Our target is a Myb/SANT-like domain-containing protein from Brassica.

Target sequence: MASNQEESQENNKVTWTNEMTHTLLKCIIVEKQSKDEGNRFFNLSQKENIVKKLNEQFGIEMSWKHAKNRWDYLKKFYNMYKMNPENPRLGTNFFEYVAQLDEIFGDY

Starting binder: QLVNLSPKSFRRVKAYMRRLMQNIAKKKRITEGDLEEIENAIKTLENLKKRVKDKELKKELKELIEELKEELKKLKERYKKQKEKQKENQ

Predicted starting complex, target first:
């Protein structure tokens, strides 16, 4: 009931639920708060923290590649949203995440 | 767990959802897919509401959700009448 299956990237063998996506975004918020804003990339420690949290919470064995692919998708849609918030290609499901994305990107 | 939804993003979400409803409501023929899209929009807003910290914005989201549910009810009635007329023309 609560899982809202997202259309994911082609080679993604992890199926992302809404709860997993929200957890990914929560982890990214935590890692961004613990680091200077001048670095836009995740270091190895941050990547390990994010993947470890997701794997432990959901009982799965994803890699950073899986998490990065999901994050890249969310960044892409957030950029589309900023350029044209009425773009119908955004779909309704994206808007579930805008509050967390606003928190992460803060420059809006 | 709870996050702040920016006022700008709330206005954008509201505008998007209202535009979606307007676009569907003006169609000559409503499809089952149109109704499903609105149902998904409502579910999306319910999930967003759960994560919003600000009580005022939660209240506004609740009001928007109720508005969309009422419009969905009207569109479901149109869809039913549409299907009944289609059957009568056979």
């Amino acid at each position: 009931m609560a899982s809202n299956q997202e259309e994911s990237q082609e080679n993604n063998k992890v199926t992302w639920t809404n709860e997993m996506t929200h957890t990914l975004l929560k982890c990214i918020i935590v890692e961004k708060q613990s680091k200077d804003e001048g670095n836009r990339f995740f270091n190895l420690s941050q990547k390990e923290n994010i993947v470890k949290k997701l794997n432990e919470q959901f009982g799965i064995e994803m890699s950073w590649k899986h998490a990065k692919n999901r994050w890249d998708y969310l960044k892409k849609f957030y950029n589309m949203y900023k350029m044209n918030p009425e773009n119908p290609r955004l779909g309704t499901n994206f808007f579930e995440y805008v509050a967390q994305l606003d928190e992460i990107f803060g420059d809006y | 767990q709870l996050v702040n939804l920016s006022p700008k993003s709330f206005r954008r979400v509201k505008a998007y959802m209202r535009r979606l409803m307007q676009n569907i409501a003006k169609k000559k023929r409503i499809t089952e897919g149109d109704l499903e899209e609105i149902e998904n929009a409502i579910k999306t807003l319910e999930n967003l509401k759960k994560r919003v910290k600000d009580k005022e914005l939660k209240k506004e989201l609740k009001e928007l959700i109720e508005e969309l549910k009422e419009e969905l009810k009207k569109l479901k009635e149109r869809y039913k009448k549409q299907k009944e007329k289609q059957k009568e023309n056979q």

Every structure and every effect on binding described here is a computational prediction, not a measurement.

We begin with Tyr16Phe, in the binder's first helix, where the tyrosine rests against the target's Glu86 and Phe95. With Tyr16Phe in place, the target is predicted to be engaged worse than by the starting design. Phenylalanine keeps both contacts and adds the target's Thr92, so the missing hydroxyl may be what matters beside this polar loop. The starting design remains our template, the best so far, on which each edit is made.

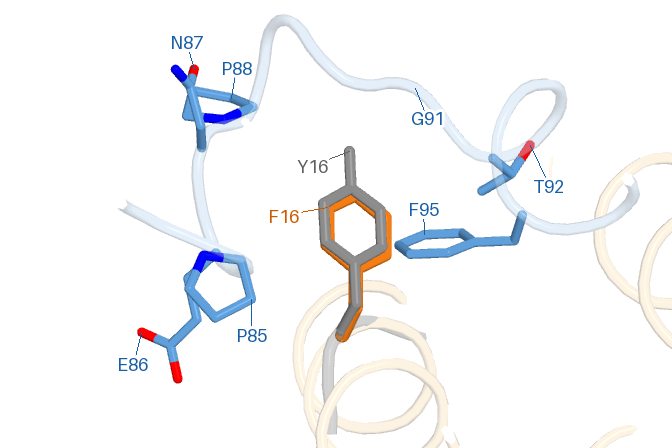
Tyr16Phe near the target's Glu86, Thr92 and Phe95, with the old side chain gray, the new one orange and target residues blue. Only one of the repeated predictions is pictured each time, with dashes for its possible hydrogen bonds; the description keeps to bonds found in a majority of the models.

One turn back is Arg12Leu. The arginine lies against the target's Tyr81 and Pro85. If this edit is made, the binder is expected to bind far worse. Leucine reaches the same partners, but binder Tyr16 loses the target's Glu86. Arginine's length or charge may help seat this helix.

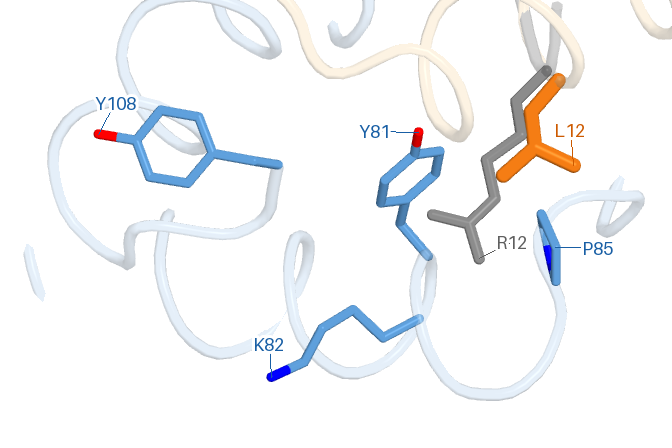
Arg12Leu with the target's Tyr81, Lys82, Pro85 and Tyr108.

Next, Glu37Asp shortens an acidic side chain in the second helix that has no steady target contact. With Glu37Asp, predicted binding weakens sharply. Aspartate makes no steady contact either, so the contacts offer no explanation.

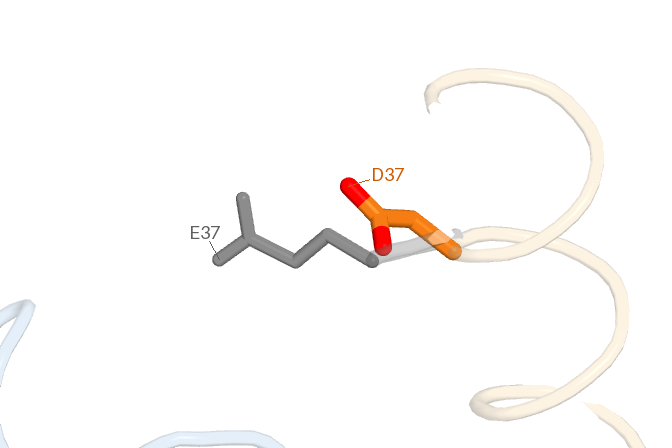
Glu37Asp, with no target residue close enough to draw.

Further along that helix comes Arg51Gly. The arginine leans on the target's His22 and hydrogen-bonds to it. Computed binding strength for this variant seems lower than for the template. Glycine has no side chain to reach the histidine, and it may also loosen the helix.

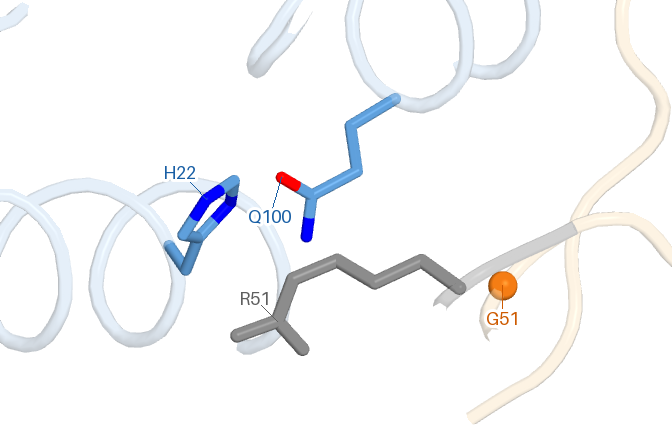
Arg51Gly with the target's His22 and Gln100.

In the third helix we try Leu57Ile, at a residue with no lasting hold on the target. From what the model says, this edit likely enhances binding. Isoleucine also stays clear, while binder Ser6 comes away from the target's Tyr108. Perhaps the binder's own packing adjusts, though the contacts cannot tell us. Leu57Ile joins the template.

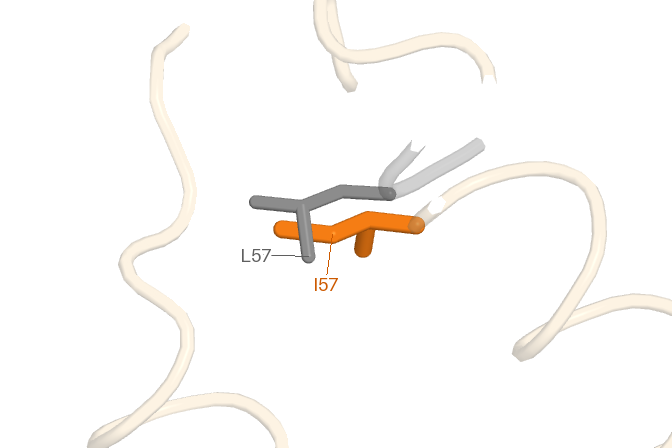
Leu57Ile, with no target residue in drawing range.

On this template we revisit Arg12Leu, replacing the arginine that sits on the target's Tyr81 and Pro85. With it in place, the modelled target is engaged far worse. Leucine keeps those partners and binder Ser6 regains the target's Tyr108, but binder Tyr16 and Met17 lose the target's Glu86 and Thr92, respectively. Again, the arginine seems to support contacts further along its helix.

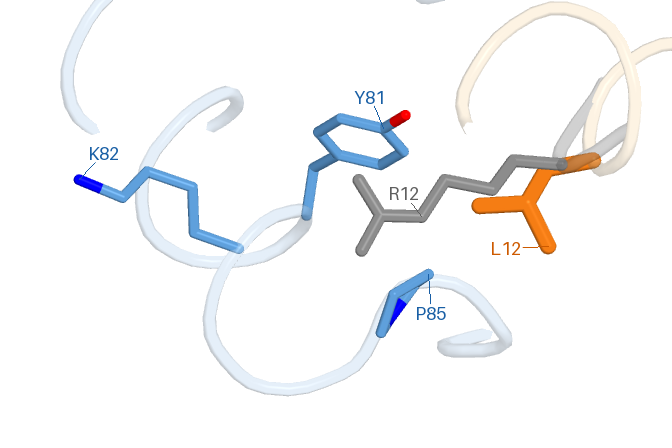
Arg12Leu beside the target's Tyr81, Lys82 and Pro85.

Now take Leu5Tyr, in the binder's opening loop, where leucine nestles against the target's Ala99. If we make this edit, the binder is predicted to bind much worse. The model cannot place the variant reliably, so we have no new contacts to read. A bulky ring may not suit this small nonpolar spot.

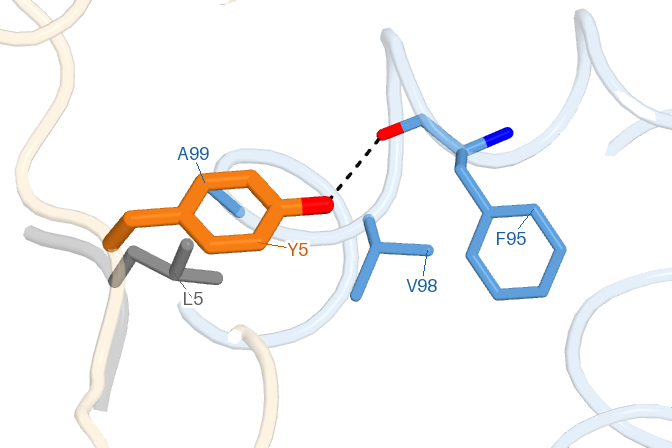
Leu5Tyr with the target's Phe95, Val98 and Ala99.

Lys55Glu reverses a charge in the third helix, at a lysine without steady target contact. With Lys55Glu, computed binding improves. The glutamate finds no partner on the target, but binder Thr44 gains a hydrogen bond to the target's Asn93. The effect is presumably indirect, and the template now carries Leu57Ile+Lys55Glu.

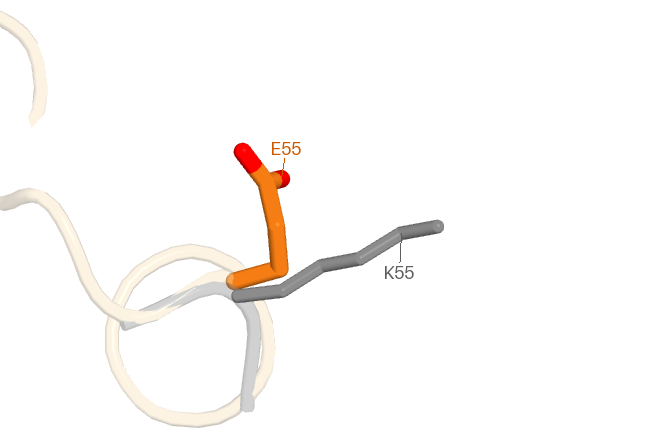
Lys55Glu, with no target residue near enough to show.

Back in the first helix, Leu20Arg replaces a leucine that only grazes the target's Thr92. Predicted binding strength seems far lower than for the template. Arginine merely brushes the target's Pro88, while binder Tyr16 and Thr44 lose their packing on the target's Thr92, and binder Met17 loses the target's Phe95. A long, charged side chain here probably unsettles the neighboring interface.

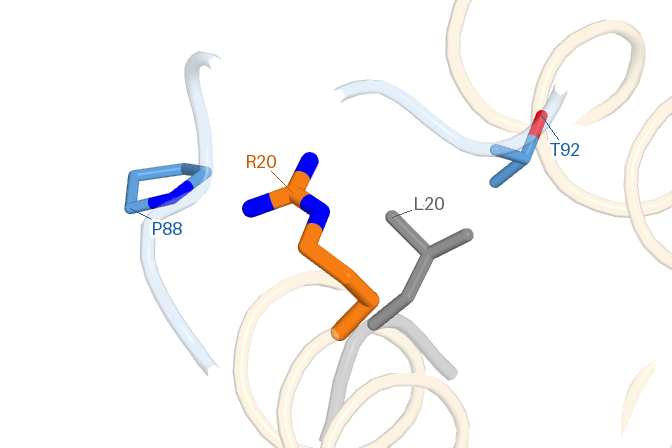
Leu20Arg with the target's Pro88 and Thr92.

Asn4Ser changes a loop residue that hardly meets the target's Ala99. According to the model, it likely has no real effect on binding. Serine is just as peripheral, which may be why either polar residue serves. We keep the template.

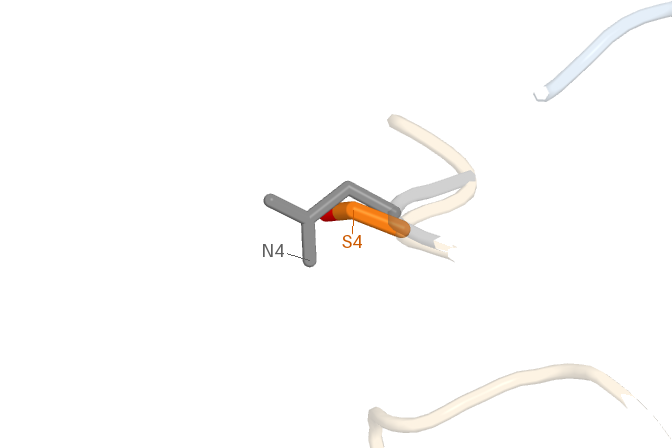
Asn4Ser, with no target residue close enough to draw.

Next door, Leu5Lys replaces the leucine resting on the target's Ala99. With lysine in place, the target is predicted to be engaged far worse. As with tyrosine, no trustworthy arrangement of the complex emerges. Together, the two suggest a preference for a medium-sized aliphatic side chain.

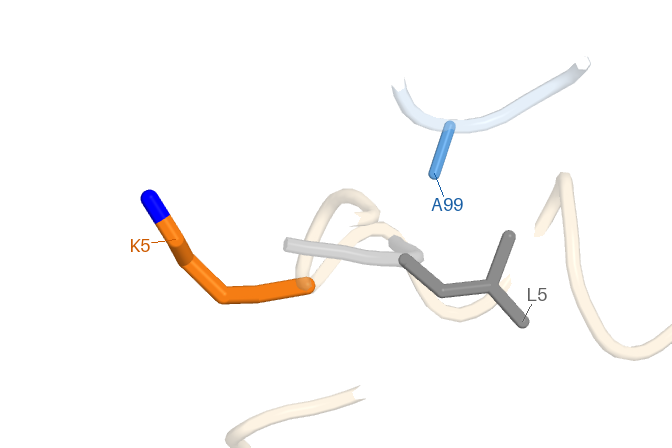
Leu5Lys, laid onto the earlier design's pose, with the target's Ala99.

This round returns to Glu37Asp, with the glutamate now skimming the target's Thr92. If the edit is made here, the binder is expected to bind about equally well. Aspartate skims the same residue, and binder Gln1 picks up the target's Lys26. The earlier penalty may therefore depend on the surrounding sequence, or reflect uncertainty in the prediction. The template stands.

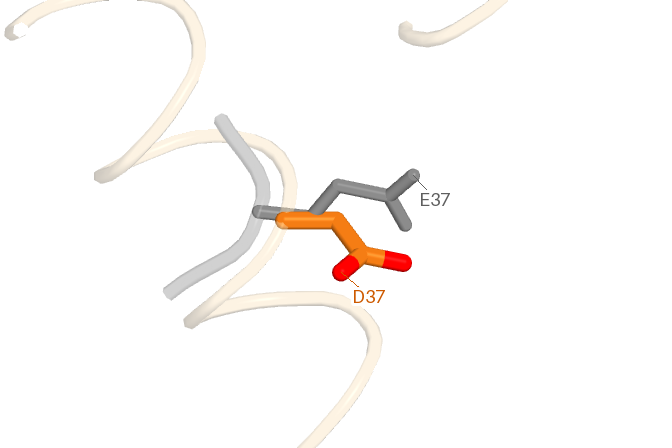
Glu37Asp on the updated template, with no target residue in drawing range.

Consider Arg19Tyr in the first helix, where arginine lies against the target's Glu86 and forms a salt bridge with it. With Arg19Tyr, predicted binding holds roughly steady. Tyrosine has no lasting target contact, so the bridge seems dispensable, perhaps because water competes for such charges. We leave the edit out.

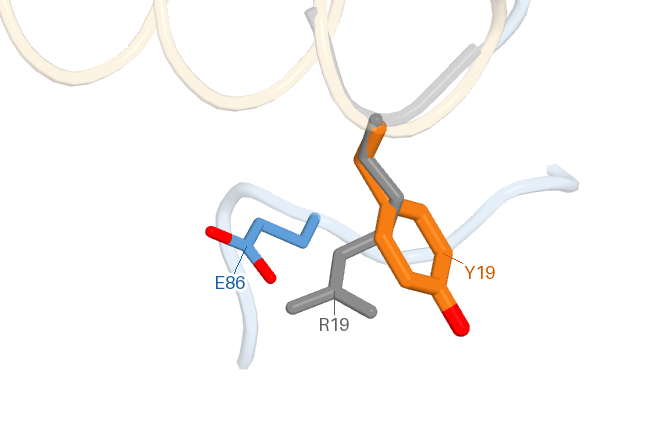
Arg19Tyr with the target's Glu86.

Arg19Lys changes that same partner of the target's Glu86 while keeping its charge. Modelled binding strength seems level with the template. Lysine preserves both packing and salt bridge, but since tyrosine does about as well without them, the position looks tolerant. Arginine stays.

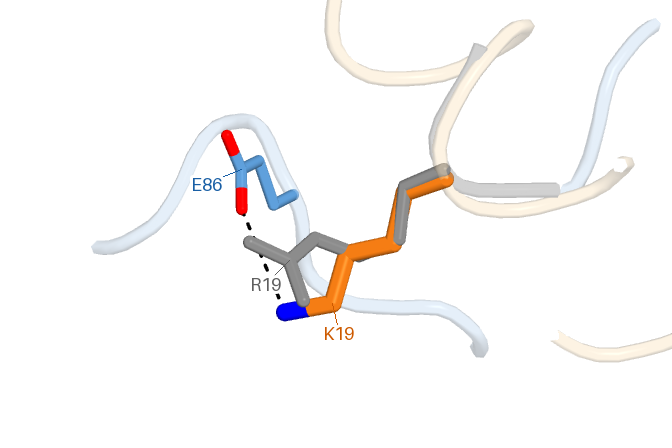
Arg19Lys with the target's Glu86.

Ser6Ala removes a hydroxyl from the opening loop, where serine now makes only glancing contact with the target's Asp102. From what the model says, it likely diminishes binding greatly. Yet alanine hydrogen-bonds to that aspartate through its backbone and meets the target's Tyr108, while binder Gln1 and Val3 gain the target's Lys26 and Glu103. These gains don't explain the result. Serine often caps the start of a helix, and that role may be lost.

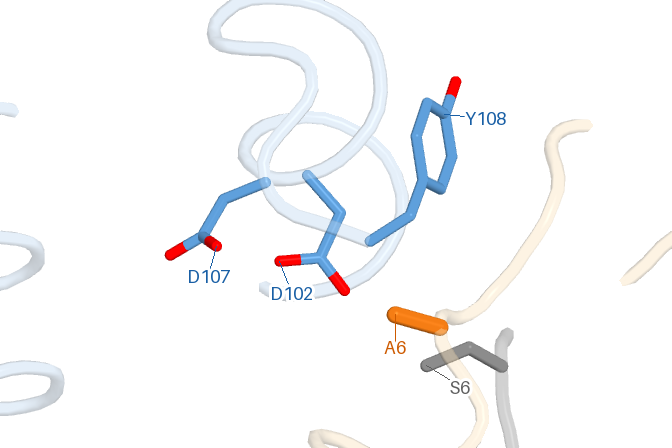
Ser6Ala with the target's Asp102, Asp107 and Tyr108.

We turn to Thr44Ile in the second helix. Threonine fits against the target's Thr92, Phe95 and Glu96, and hydrogen-bonds to Asn93 and the backbone of Thr92. With isoleucine in place, the modelled target is engaged far worse. It touches the target's Thr92, Asn93 and Glu96 but makes neither hydrogen bond, and both it and binder Met17 lose the target's Phe95. A larger, nonpolar residue apparently spoils a close polar fit.

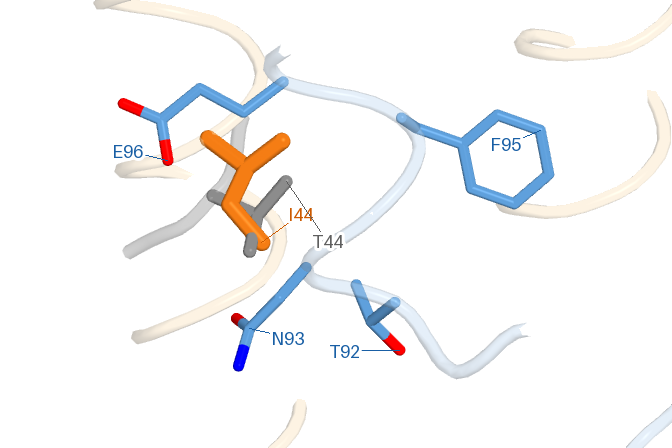
Thr44Ile with the target's Thr92, Asn93, Phe95 and Glu96.

Arg12Tyr puts a ring where arginine meets the target's Tyr81 and Pro85. If it is made, the binder is predicted to bind much worse. Tyrosine keeps both and adds the target's Phe94, Phe95 and Val98, but the binder shifts. Binder Gln1 gains the target's Lys26 and Ile29, while binder Tyr16 loses the target's Glu86 and Pro88. Like leucine, tyrosine seems unable to keep this helix seated against the target's loop.

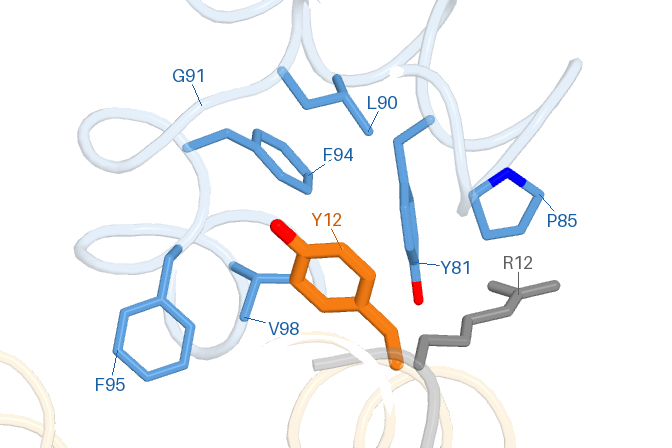
Arg12Tyr with the target's Tyr81, Pro85, Phe94, Phe95 and Val98.

Thr44Lys replaces the threonine that hydrogen-bonds to the target's Thr92 and Asn93 and lies against Phe95 and Glu96. With Thr44Lys, computed binding weakens sharply. Lysine still reaches all four and hydrogen-bonds to the first two. But although the binder's opening loop gains contacts, its Ser9 loses a hydrogen bond to the target's Tyr81, and its Met17 loses the target's Thr92. Taken with isoleucine, this suggests that compactness matters here.

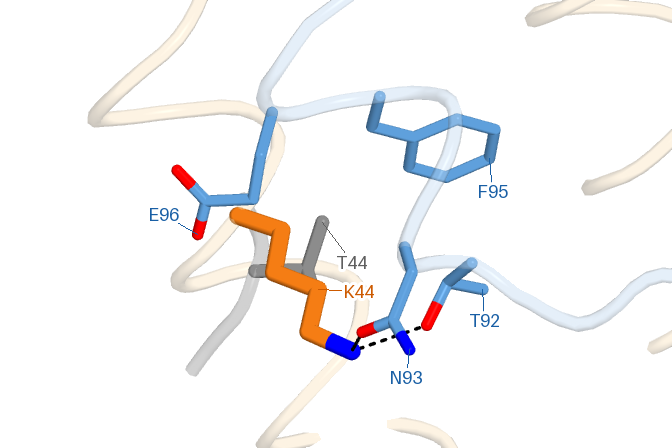
Thr44Lys with the target's Thr92, Asn93, Phe95 and Glu96.

The best design overall is therefore Leu57Ile+Lys55Glu, predicted to bind far better than the start, with a confidently modelled interface.

Final binder: QLVNLSPKSFRRVKAYMRRLMQNIAKKKRITEGDLEEIENAIKTLENLKKRVKDEEIKKELKELIEELKEELKKLKERYKKQKEKQKENQ

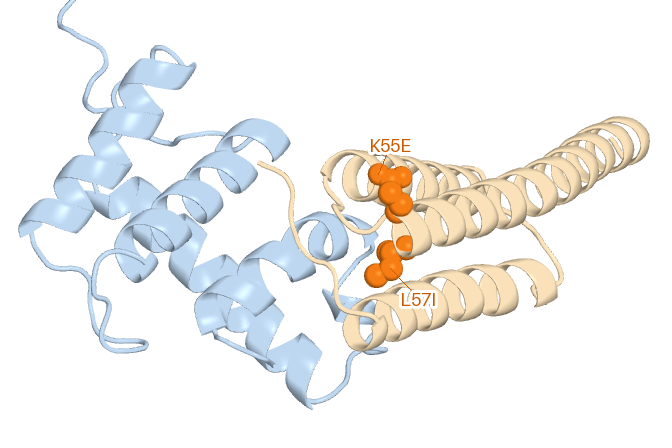
The final complex, with the target pale blue, the binder pale orange and the side chains that differ from the start as orange spheres.

So what does this target want? The predictions favor binder Leu5 on the target's Ala99, Arg12 on its Tyr81 and Pro85, and Arg51 hydrogen-bonded to its His22. They favor a hydroxyl-bearing ring at binder position 16, which in the final model hydrogen-bonds to the backbone of the target's Pro88 and Gly91, and a small, polar threonine at 44, against the target's Thr92 and Asn93. Binder Ser6 and Leu20 are worth keeping despite their slight contact.

Other binder residues complete the modelled interface but were never varied. Val3, Val13, Met17 and Ala41 supply nonpolar packing, while Ser9 hydrogen-bonds to the target's Tyr81 and Asp102, and Asn47 to its Glu96.

Binder positions 4 and 19 look forgiving, and 37 is uncertain. The predictions argue against a ring or positive charge at 5, leucine or tyrosine at 12, arginine at 20, added bulk at 44 and glycine at 51. Extra contacts alone are a poor guide: both predicted gains come from the third helix, where Glu55 and Ile57 have no steady contact with the target.